Editing a nanobody against CutA

The target is CutA, a divalent-cation tolerance protein from Desulfomicrobiaceae. Its site spans two helices, neighboring loops and part of a beta sheet.

Target sequence: MAAHVILYVTVPDEATAKTVGRALLENREAACVNILPGMRSMYWWEDAIEEAQEVVLVVKTCRHVVEAARQRIVAMHPYAVPCVIGWDMHYGHPPFLEWLEDQCAAAHQG

Starting nanobody: EVQLVESGGGQVETGGSLRLSCQASGSISSLYVMAWFRQRPGKEREFVATIKSNGDEKTYGSSVKGRFTISRDNAKSTVYLQMNSLKPEDTAVYYCYATRGRRSSWGQGTQVTVSS

Structure prediction before any mutation:
Amino acid sequence: MAAHVILYVTVPDEATAKTVGRALLENREAACVNILPGMRSMYWWEDAIEEAQEVVLVVKTCRHVVEAARQRIVAMHPYAVPCVIGWDMHYGHPPFLEWLEDQCAAAHQG
Amino acid sequence: EVQLVESGGGQVETGGSLRLSCQASGSISSLYVMAWFRQRPGKEREFVATIKSNGDEKTYGSSVKGRFTISRDNAKSTVYLQMNSLKPEDTAVYYCYATRGRRSSWGQGTQVTVSS
């Protein structure tokens, strides 16, 4: 499938987003992350519809590290059932995609 | 919704130990994550430790790993942070943090000061 992947992750606040995002970058499991505050969510929880304000964490990464990224996100995530979903990048600016691959290419000791 | 109250902060010498407590306003068995964050002078709030629903998953920030231990006692609705081998750079306001569903709560913080 595509060599480049976007993960869509929801978290409760910016502090969580920054913590998770930094860990992904430091471990080369993402090339960059976008932290989008001000998201309002509605969801089912214990047979009721609840509302919350959340933050979206968008992760730009590569196929070869995306499973490691998912596992790290889940391990650090404060929700019982975290939202970590993704889709393939079927189109992108070639120099950006090359840069993205370069950032995810080297393994670093954590 | 859930209210969190920290205690146990104070002054301690370098190399000393402190134990922080965080009391929740109800059963914490429904709180999936209990965590500690801290804010050092002039810095952003940073992650210290998490403990999930007492199910064997604990995570620590790199600057505290090996020195701090998080634990929870669901029967007492309390979370603890045992801080050993304290350094001056551990001086911060320490905040308790919890989640339920997609909601989170913060405590008001407790000051820890580590003197040379």
């Amino acid at each position: 499938m595509a060599a480049h992947v976007i993960l869509y992750v929801t978290v409760p606040d910016e502090a969580t987003a920054k913590t998770v995002g930094r860990a992904l970058l430091e471990n080369r499991e993402a090339a960059c992350v976008n932290i989008l505050p001000g998201m309002r969510s509605m969801y089912w929880w214990e047979d009721a519809i609840e509302e919350a304000q959340e933050v979206v964490l968008v992760v730009k990464t590569c196929r070869h590290v995306v499973e490691a990224a998912r596992q790290r996100i889940v391990a650090m995530h404060p929700y019982a059932v975290p939202c970590v979903i993704g889709w393939d990048m079927h189109y992108g600016h070639p120099p950006f995609l090359e840069w993205l691959e370069d950032q995810c290419a080297a393994a670093h000791q954590g | 919704e859930v209210q969190l109250v920290e205690s146990g902060g104070g002054q301690v010498e370098t190399g000393g130990s402190l134990r922080l407590s965080c009391q929740a306003s109800g059963s914490i068995s429904s709180l999936y994550v209990m965590a500690w964050f801290r804010q050092r002078p002039g810095k952003e709030r940073e992650f210290v430790a998490t403990i999930k629903s007492n199910g064997d998953e604990k995570t620590y920030g790199s600057s505290v790993k090996g020195r701090f231990t998080i634990s929870r006692d669901n029967a007492k609705s309390t979370v603890y942070l045992q801080m050993n081998s304290l350094k001056p750079e551990d001086t911060a306001v320490y905040y308790c943090y919890a989640t339920r569903g997609r909601r989170s709560s913060w405590g008001q913080g407790t000051q820890v000061t580590v003197s040379s």

All structures and binding changes here come from computer predictions, not measurements. Residues are numbered sequentially along each chain. Each step edits the nanobody's parent sequence, meaning the best design so far.

The first step, G101A/R102E in the CDR3 loop, is predicted to impair binding severely. In the parent, R102 lies against target Y43, E54 and Y79, while G101 only grazes the surface. The variant cannot be placed reliably, but a negative charge beside target E54 is a plausible problem.

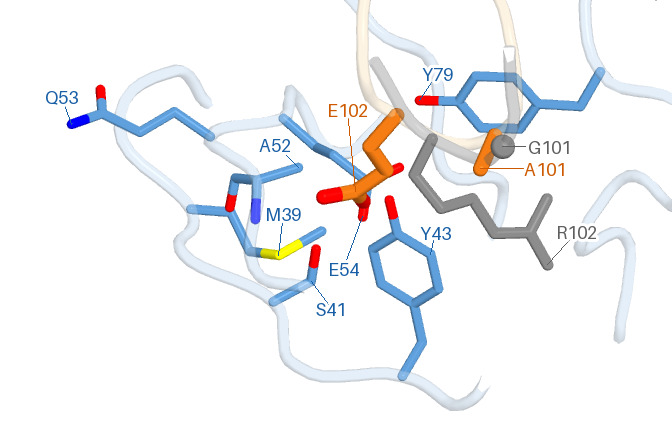
G101A/R102E overlaid on the parent's pose near target Y43, E54 and Y79, with old side chains gray, new ones orange and target residues blue. Throughout, dashed lines are the polar contacts of just the one model drawn; the description keeps to bonds found in a majority of the models.

R100G/R103M is predicted to impair binding sharply. These CDR3 arginines supply a salt bridge to target E50 and a hydrogen bond to the backbone of target E51, respectively. Without them no dependable pose emerges, and either loss could be responsible.

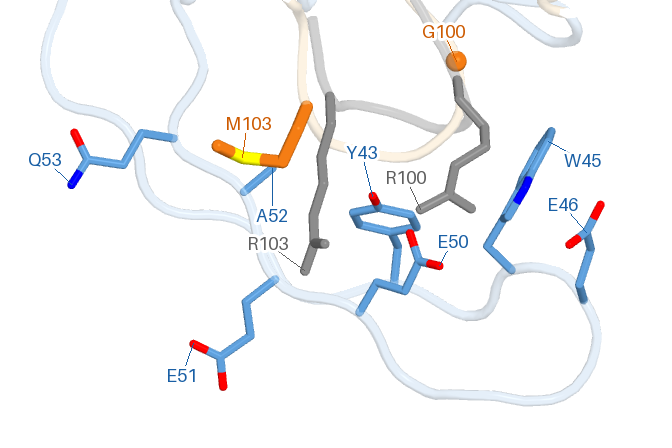
R100G/R103M overlaid on the parent's pose near target E50 and E51.

With T99V/S104V, the prediction is impaired binding. Binder T99 hydrogen-bonds to the backbone of target P78, and binder S104 to target D13. Valine has no hydroxyl for either bond, but the pose is uncertain and the paired edits leave open which matters.

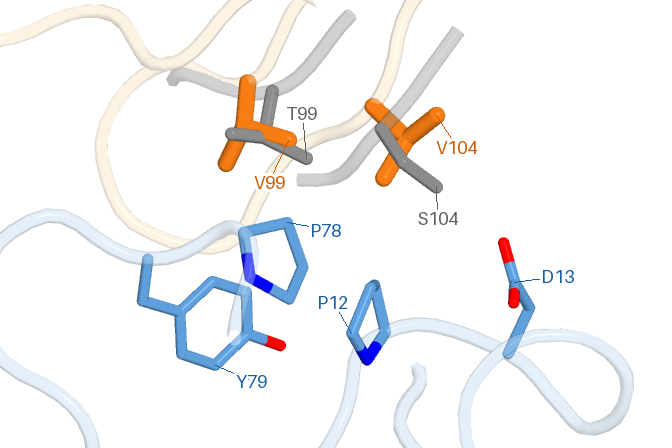
T99V/S104V beside target P12, D13, P78 and Y79.

Y32M/Y97D is predicted to impair binding greatly. Y32 in CDR1 rests on target P78, Y79 and A80, while Y97 in CDR3 touches P78 and hydrogen-bonds to target T16. Removing both rings probably strips away useful packing, though the variant's placement is unresolved.

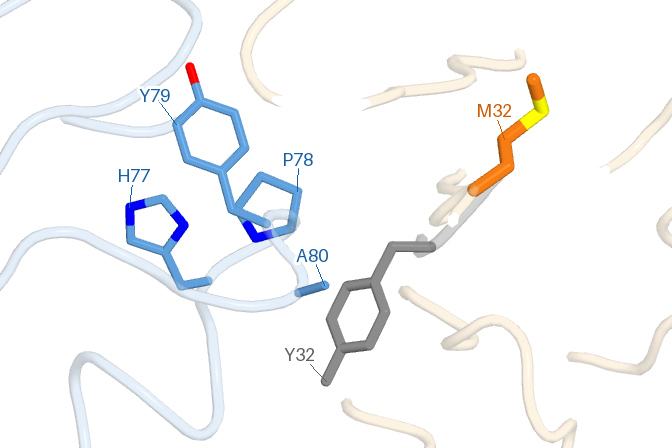
Y32M beside target P78, Y79 and A80.

Next comes K52R/T99N, predicted to impair binding by a wide margin. K52 in CDR2 only brushes target V74, A75 and H77, and binder T99 sits against target P78. The edits preserve charge and polarity, so shape may be the issue, but there is no trustworthy pose to check.

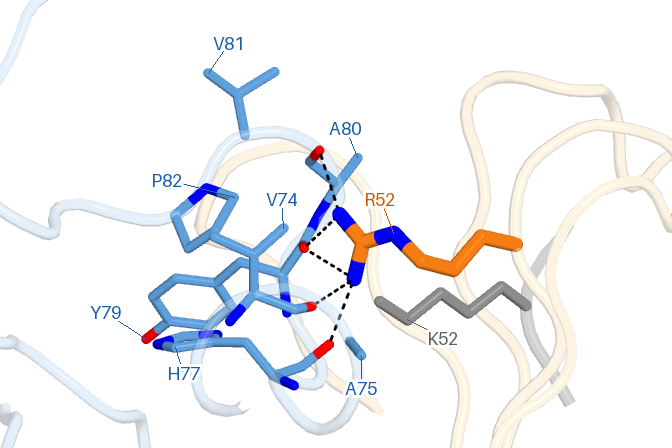
K52R near target V74, A75 and H77.

R100L/G101S/R102S is predicted to impair binding heavily. CDR3 gives up the side chain that pairs with target E50 and the one lying along target Y43, E54 and Y79. No clear pose results, perhaps because this acidic, aromatic patch favors a long, positive partner.

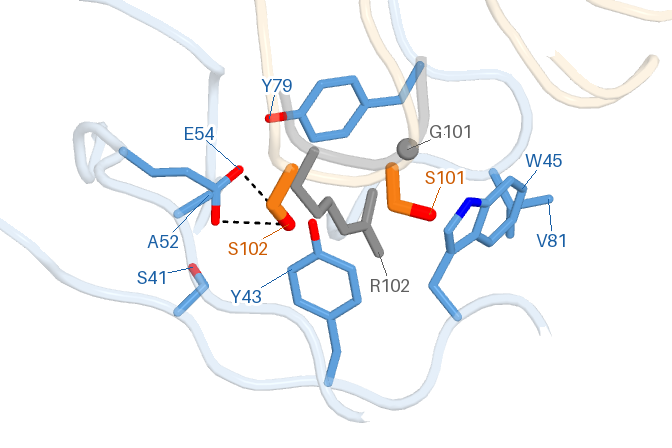
G101S and R102S near target Y43, E54 and Y79.

For K52N/G101S, the prediction is strongly impaired binding. Both original residues make only glancing contact, with G101 near target Y43, W45 and Y79, and the variant has no settled placement. The contacts do not explain so large a loss.

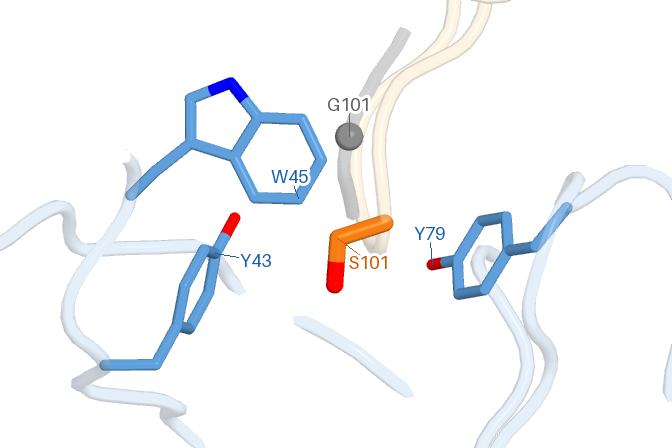
G101S near target Y43, W45 and Y79.

V33T/T99V/R102K is predicted to improve binding and becomes the parent sequence. In CDR1, T33 keeps valine's contact with target P78 and adds a hydrogen bond to its backbone. Binder V99 gives up its own bond there but nestles against target P78 and Y79, so positions 33 and 99 appear to trade roles.

Binder K102 stays against target Y43, E54 and Y79 without arginine's hydrogen bonds. Elsewhere, binder F47 gains contact with target M76, and binder Y97 with target D13. No single edit can take the credit, although T99V's presence here casts suspicion on S104V in the earlier pair.

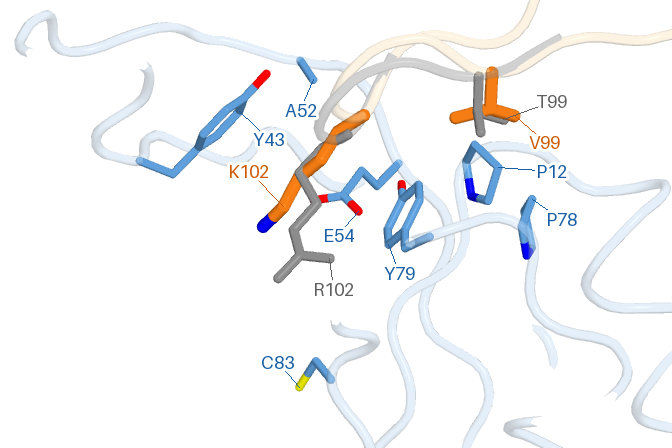
R102K and T99V among target Y43, E54, P78 and Y79.

I28T/R100K is predicted to improve binding, and both edits carry forward. Neither position holds a steady contact before or after, as R100's salt bridge is already absent in this parent. Binder K102, however, gains a salt bridge to target E54 and contact with target A52, suggesting an indirect adjustment of CDR3.

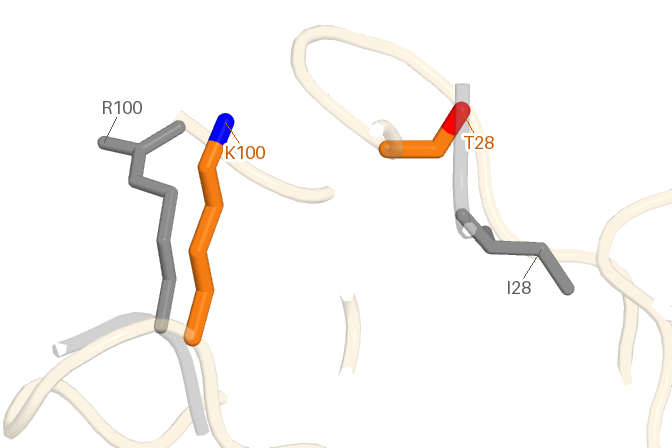
I28T/R100K, with no target residue close enough to draw.

T59G/G101L is predicted to impair binding. Binder L101 reaches target W45 and hydrogen-bonds through its backbone to target Y43. But CDR2 loses the bond from T59 to the backbone of target A75, and binder K102 loses contact with target A52. These losses seem to outweigh the gains.

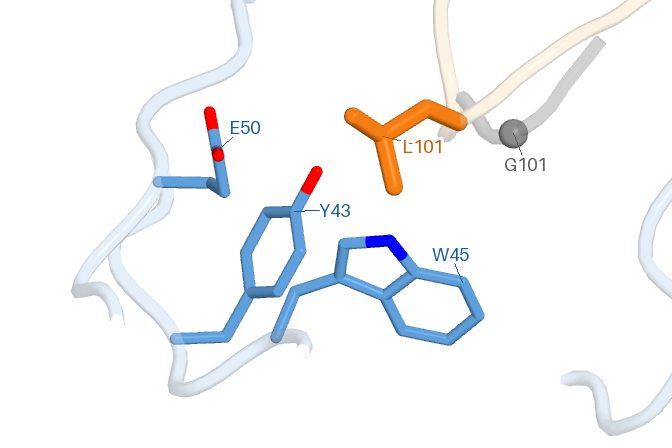
G101L beside target Y43, W45 and E50.

The step G101T/S104D is predicted to impair binding severely, leaving the pose in doubt. Binder S104 hydrogen-bonds to target D13, where an aspartate would bring like charges together. Threonine may also restrict a loop shape that glycine allows.

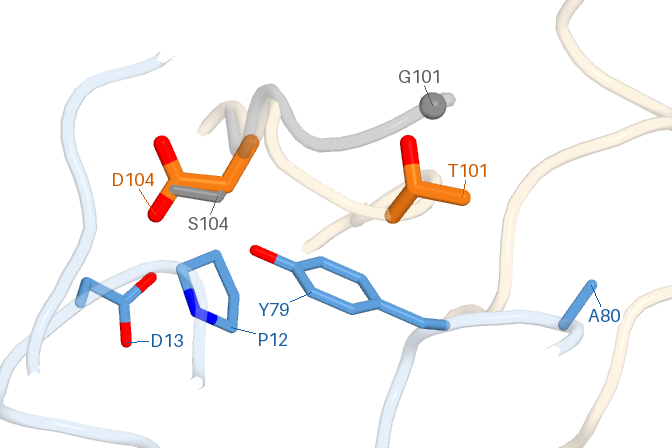
G101T/S104D overlaid on the parent's pose near target D13 and Y79.

S30G/L31I is predicted to improve binding, giving a new parent sequence. Neither CDR1 position engages the target consistently, before or after. An effect on loop shape is possible, but the contacts offer no explanation.

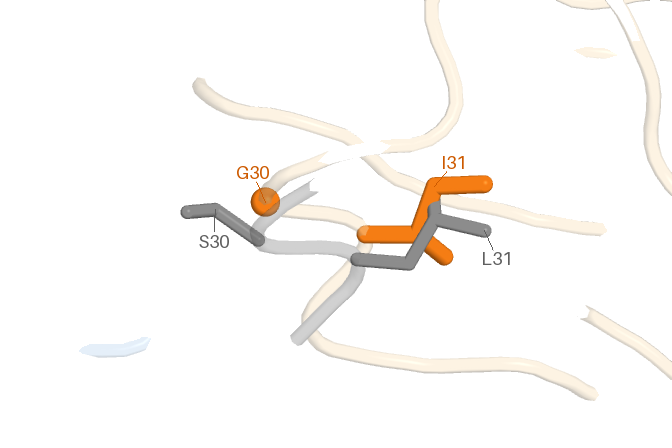
S30G/L31I, with no target residue within drawing range.

T33R/T59F/V99I is predicted to impair binding markedly. All three new side chains find partners on the target: R33 touches M76 and bonds to the A75 backbone, F59 adds A75, and I99 adds P12. Yet binder position 33 lets go of target P78, and binder K52 loses its bond to the backbone of target V74. Extra bulk apparently cannot replace those interactions.

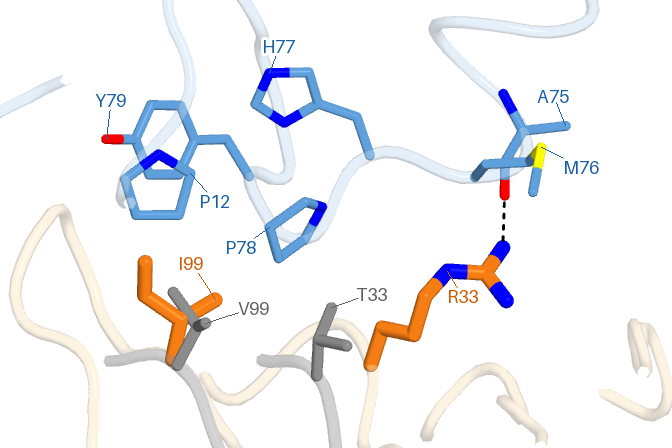
V99I and T33R near target P12, A75, M76 and P78.

With Y32R/Y97H/G101F, binding is predicted to be much impaired. Binder R32 retains target A80 but loses Y79. The shorter H97 still hydrogen-bonds to target D13 but no longer to T16. Binder F101 picks up target W45, which seems too little to offset losing both tyrosines.

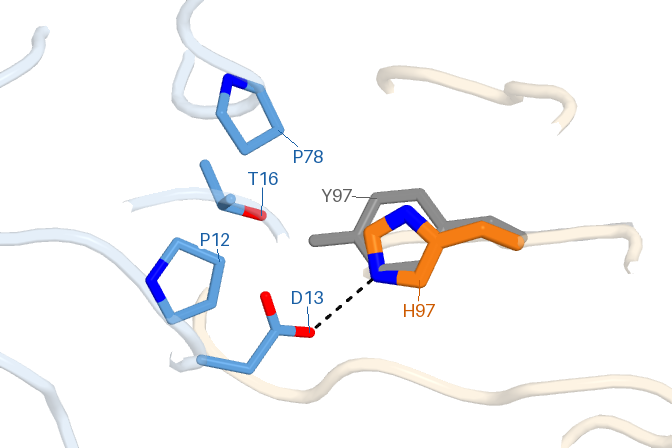
Y97H near target D13, T16 and P78.

T59W/S104N is predicted to leave binding essentially unchanged, so the parent stays. Binder W59 touches target M76, as threonine does in the current parent. Binder N104 keeps the hydrogen bond to target D13 and adds contact with P12, consistent with a neutral hydrogen-bond donor suiting this spot.

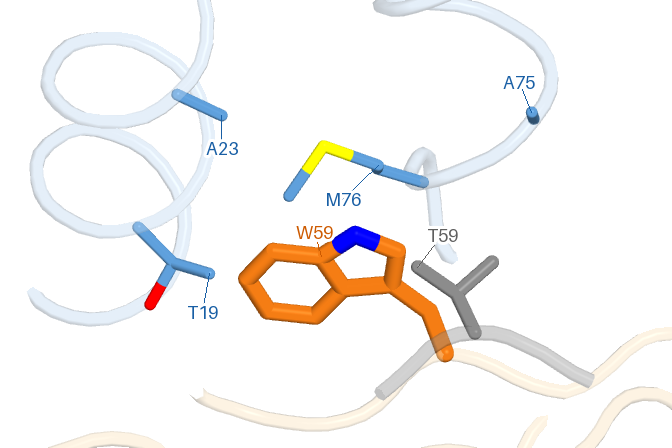
T59W near target T19, A75 and M76.

K52I/S104I is predicted to impair binding sharply. In the parent, K52 hydrogen-bonds to the backbone of target V74 and A75, and binder S104 bonds to target D13. Isoleucine's side chain can do neither job, which may be why no convincing pose appears.

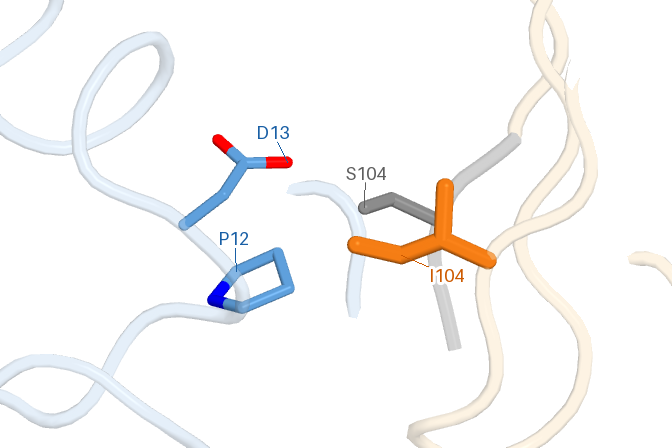
S104I beside target P12 and D13.

T33L/K52T is predicted to impair binding greatly. Binder L33 still touches target P78 but loses the hydrogen bond, the short T52 makes no lasting contact, and binder T59 slips off target M76. This again suggests that bonds to the target's backbone matter.

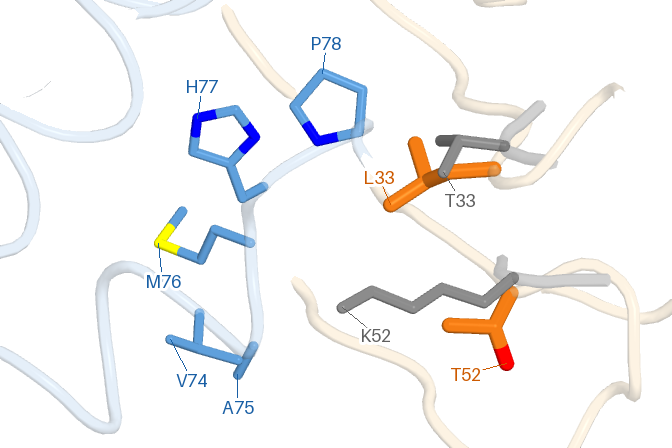
T33L/K52T near target V74, A75, M76 and P78.

The best design carries I28T/S30G/L31I/V33T/T99V/R100K/R102K. It is predicted to bind far better than the start, with moderate confidence in the modelled interface.

Final sequence: EVQLVESGGGQVETGGSLRLSCQASGSTSGIYTMAWFRQRPGKEREFVATIKSNGDEKTYGSSVKGRFTISRDNAKSTVYLQMNSLKPEDTAVYYCYAVKGKRSSWGQGTQVTVSS

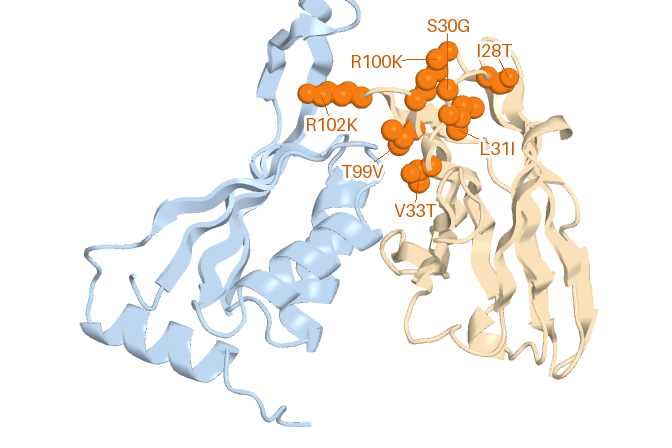
The final complex, with the target pale blue, the binder pale orange and changed side chains as orange spheres.

Against CutA, the predictions favor a binder that surrounds target P78 and Y79 with an aromatic ring at 32, a small hydrogen-bond donor at 33 and a compact nonpolar side chain at 99. They favor lysine at 52 to reach the backbone of target V74 and A75, and a long positive side chain at 102 beside target Y43 and E54. Around target D13 and T16, they prefer tyrosine at 97 and serine or asparagine at 104. The binder's unedited framework adds packing through F37, F47 and W106, plus a salt bridge from E44 to target K18.

Because the edits come in groups, these preferences remain inferences. The predictions argue against acidic residues at binder positions 102 and 104, nonpolar ones at 104, bulky ones at 33, and replacing K52 or the two tyrosines. Every variant that replaces binder G101 also fares worse, even when it gains contacts, so keeping glycine there is the safer choice.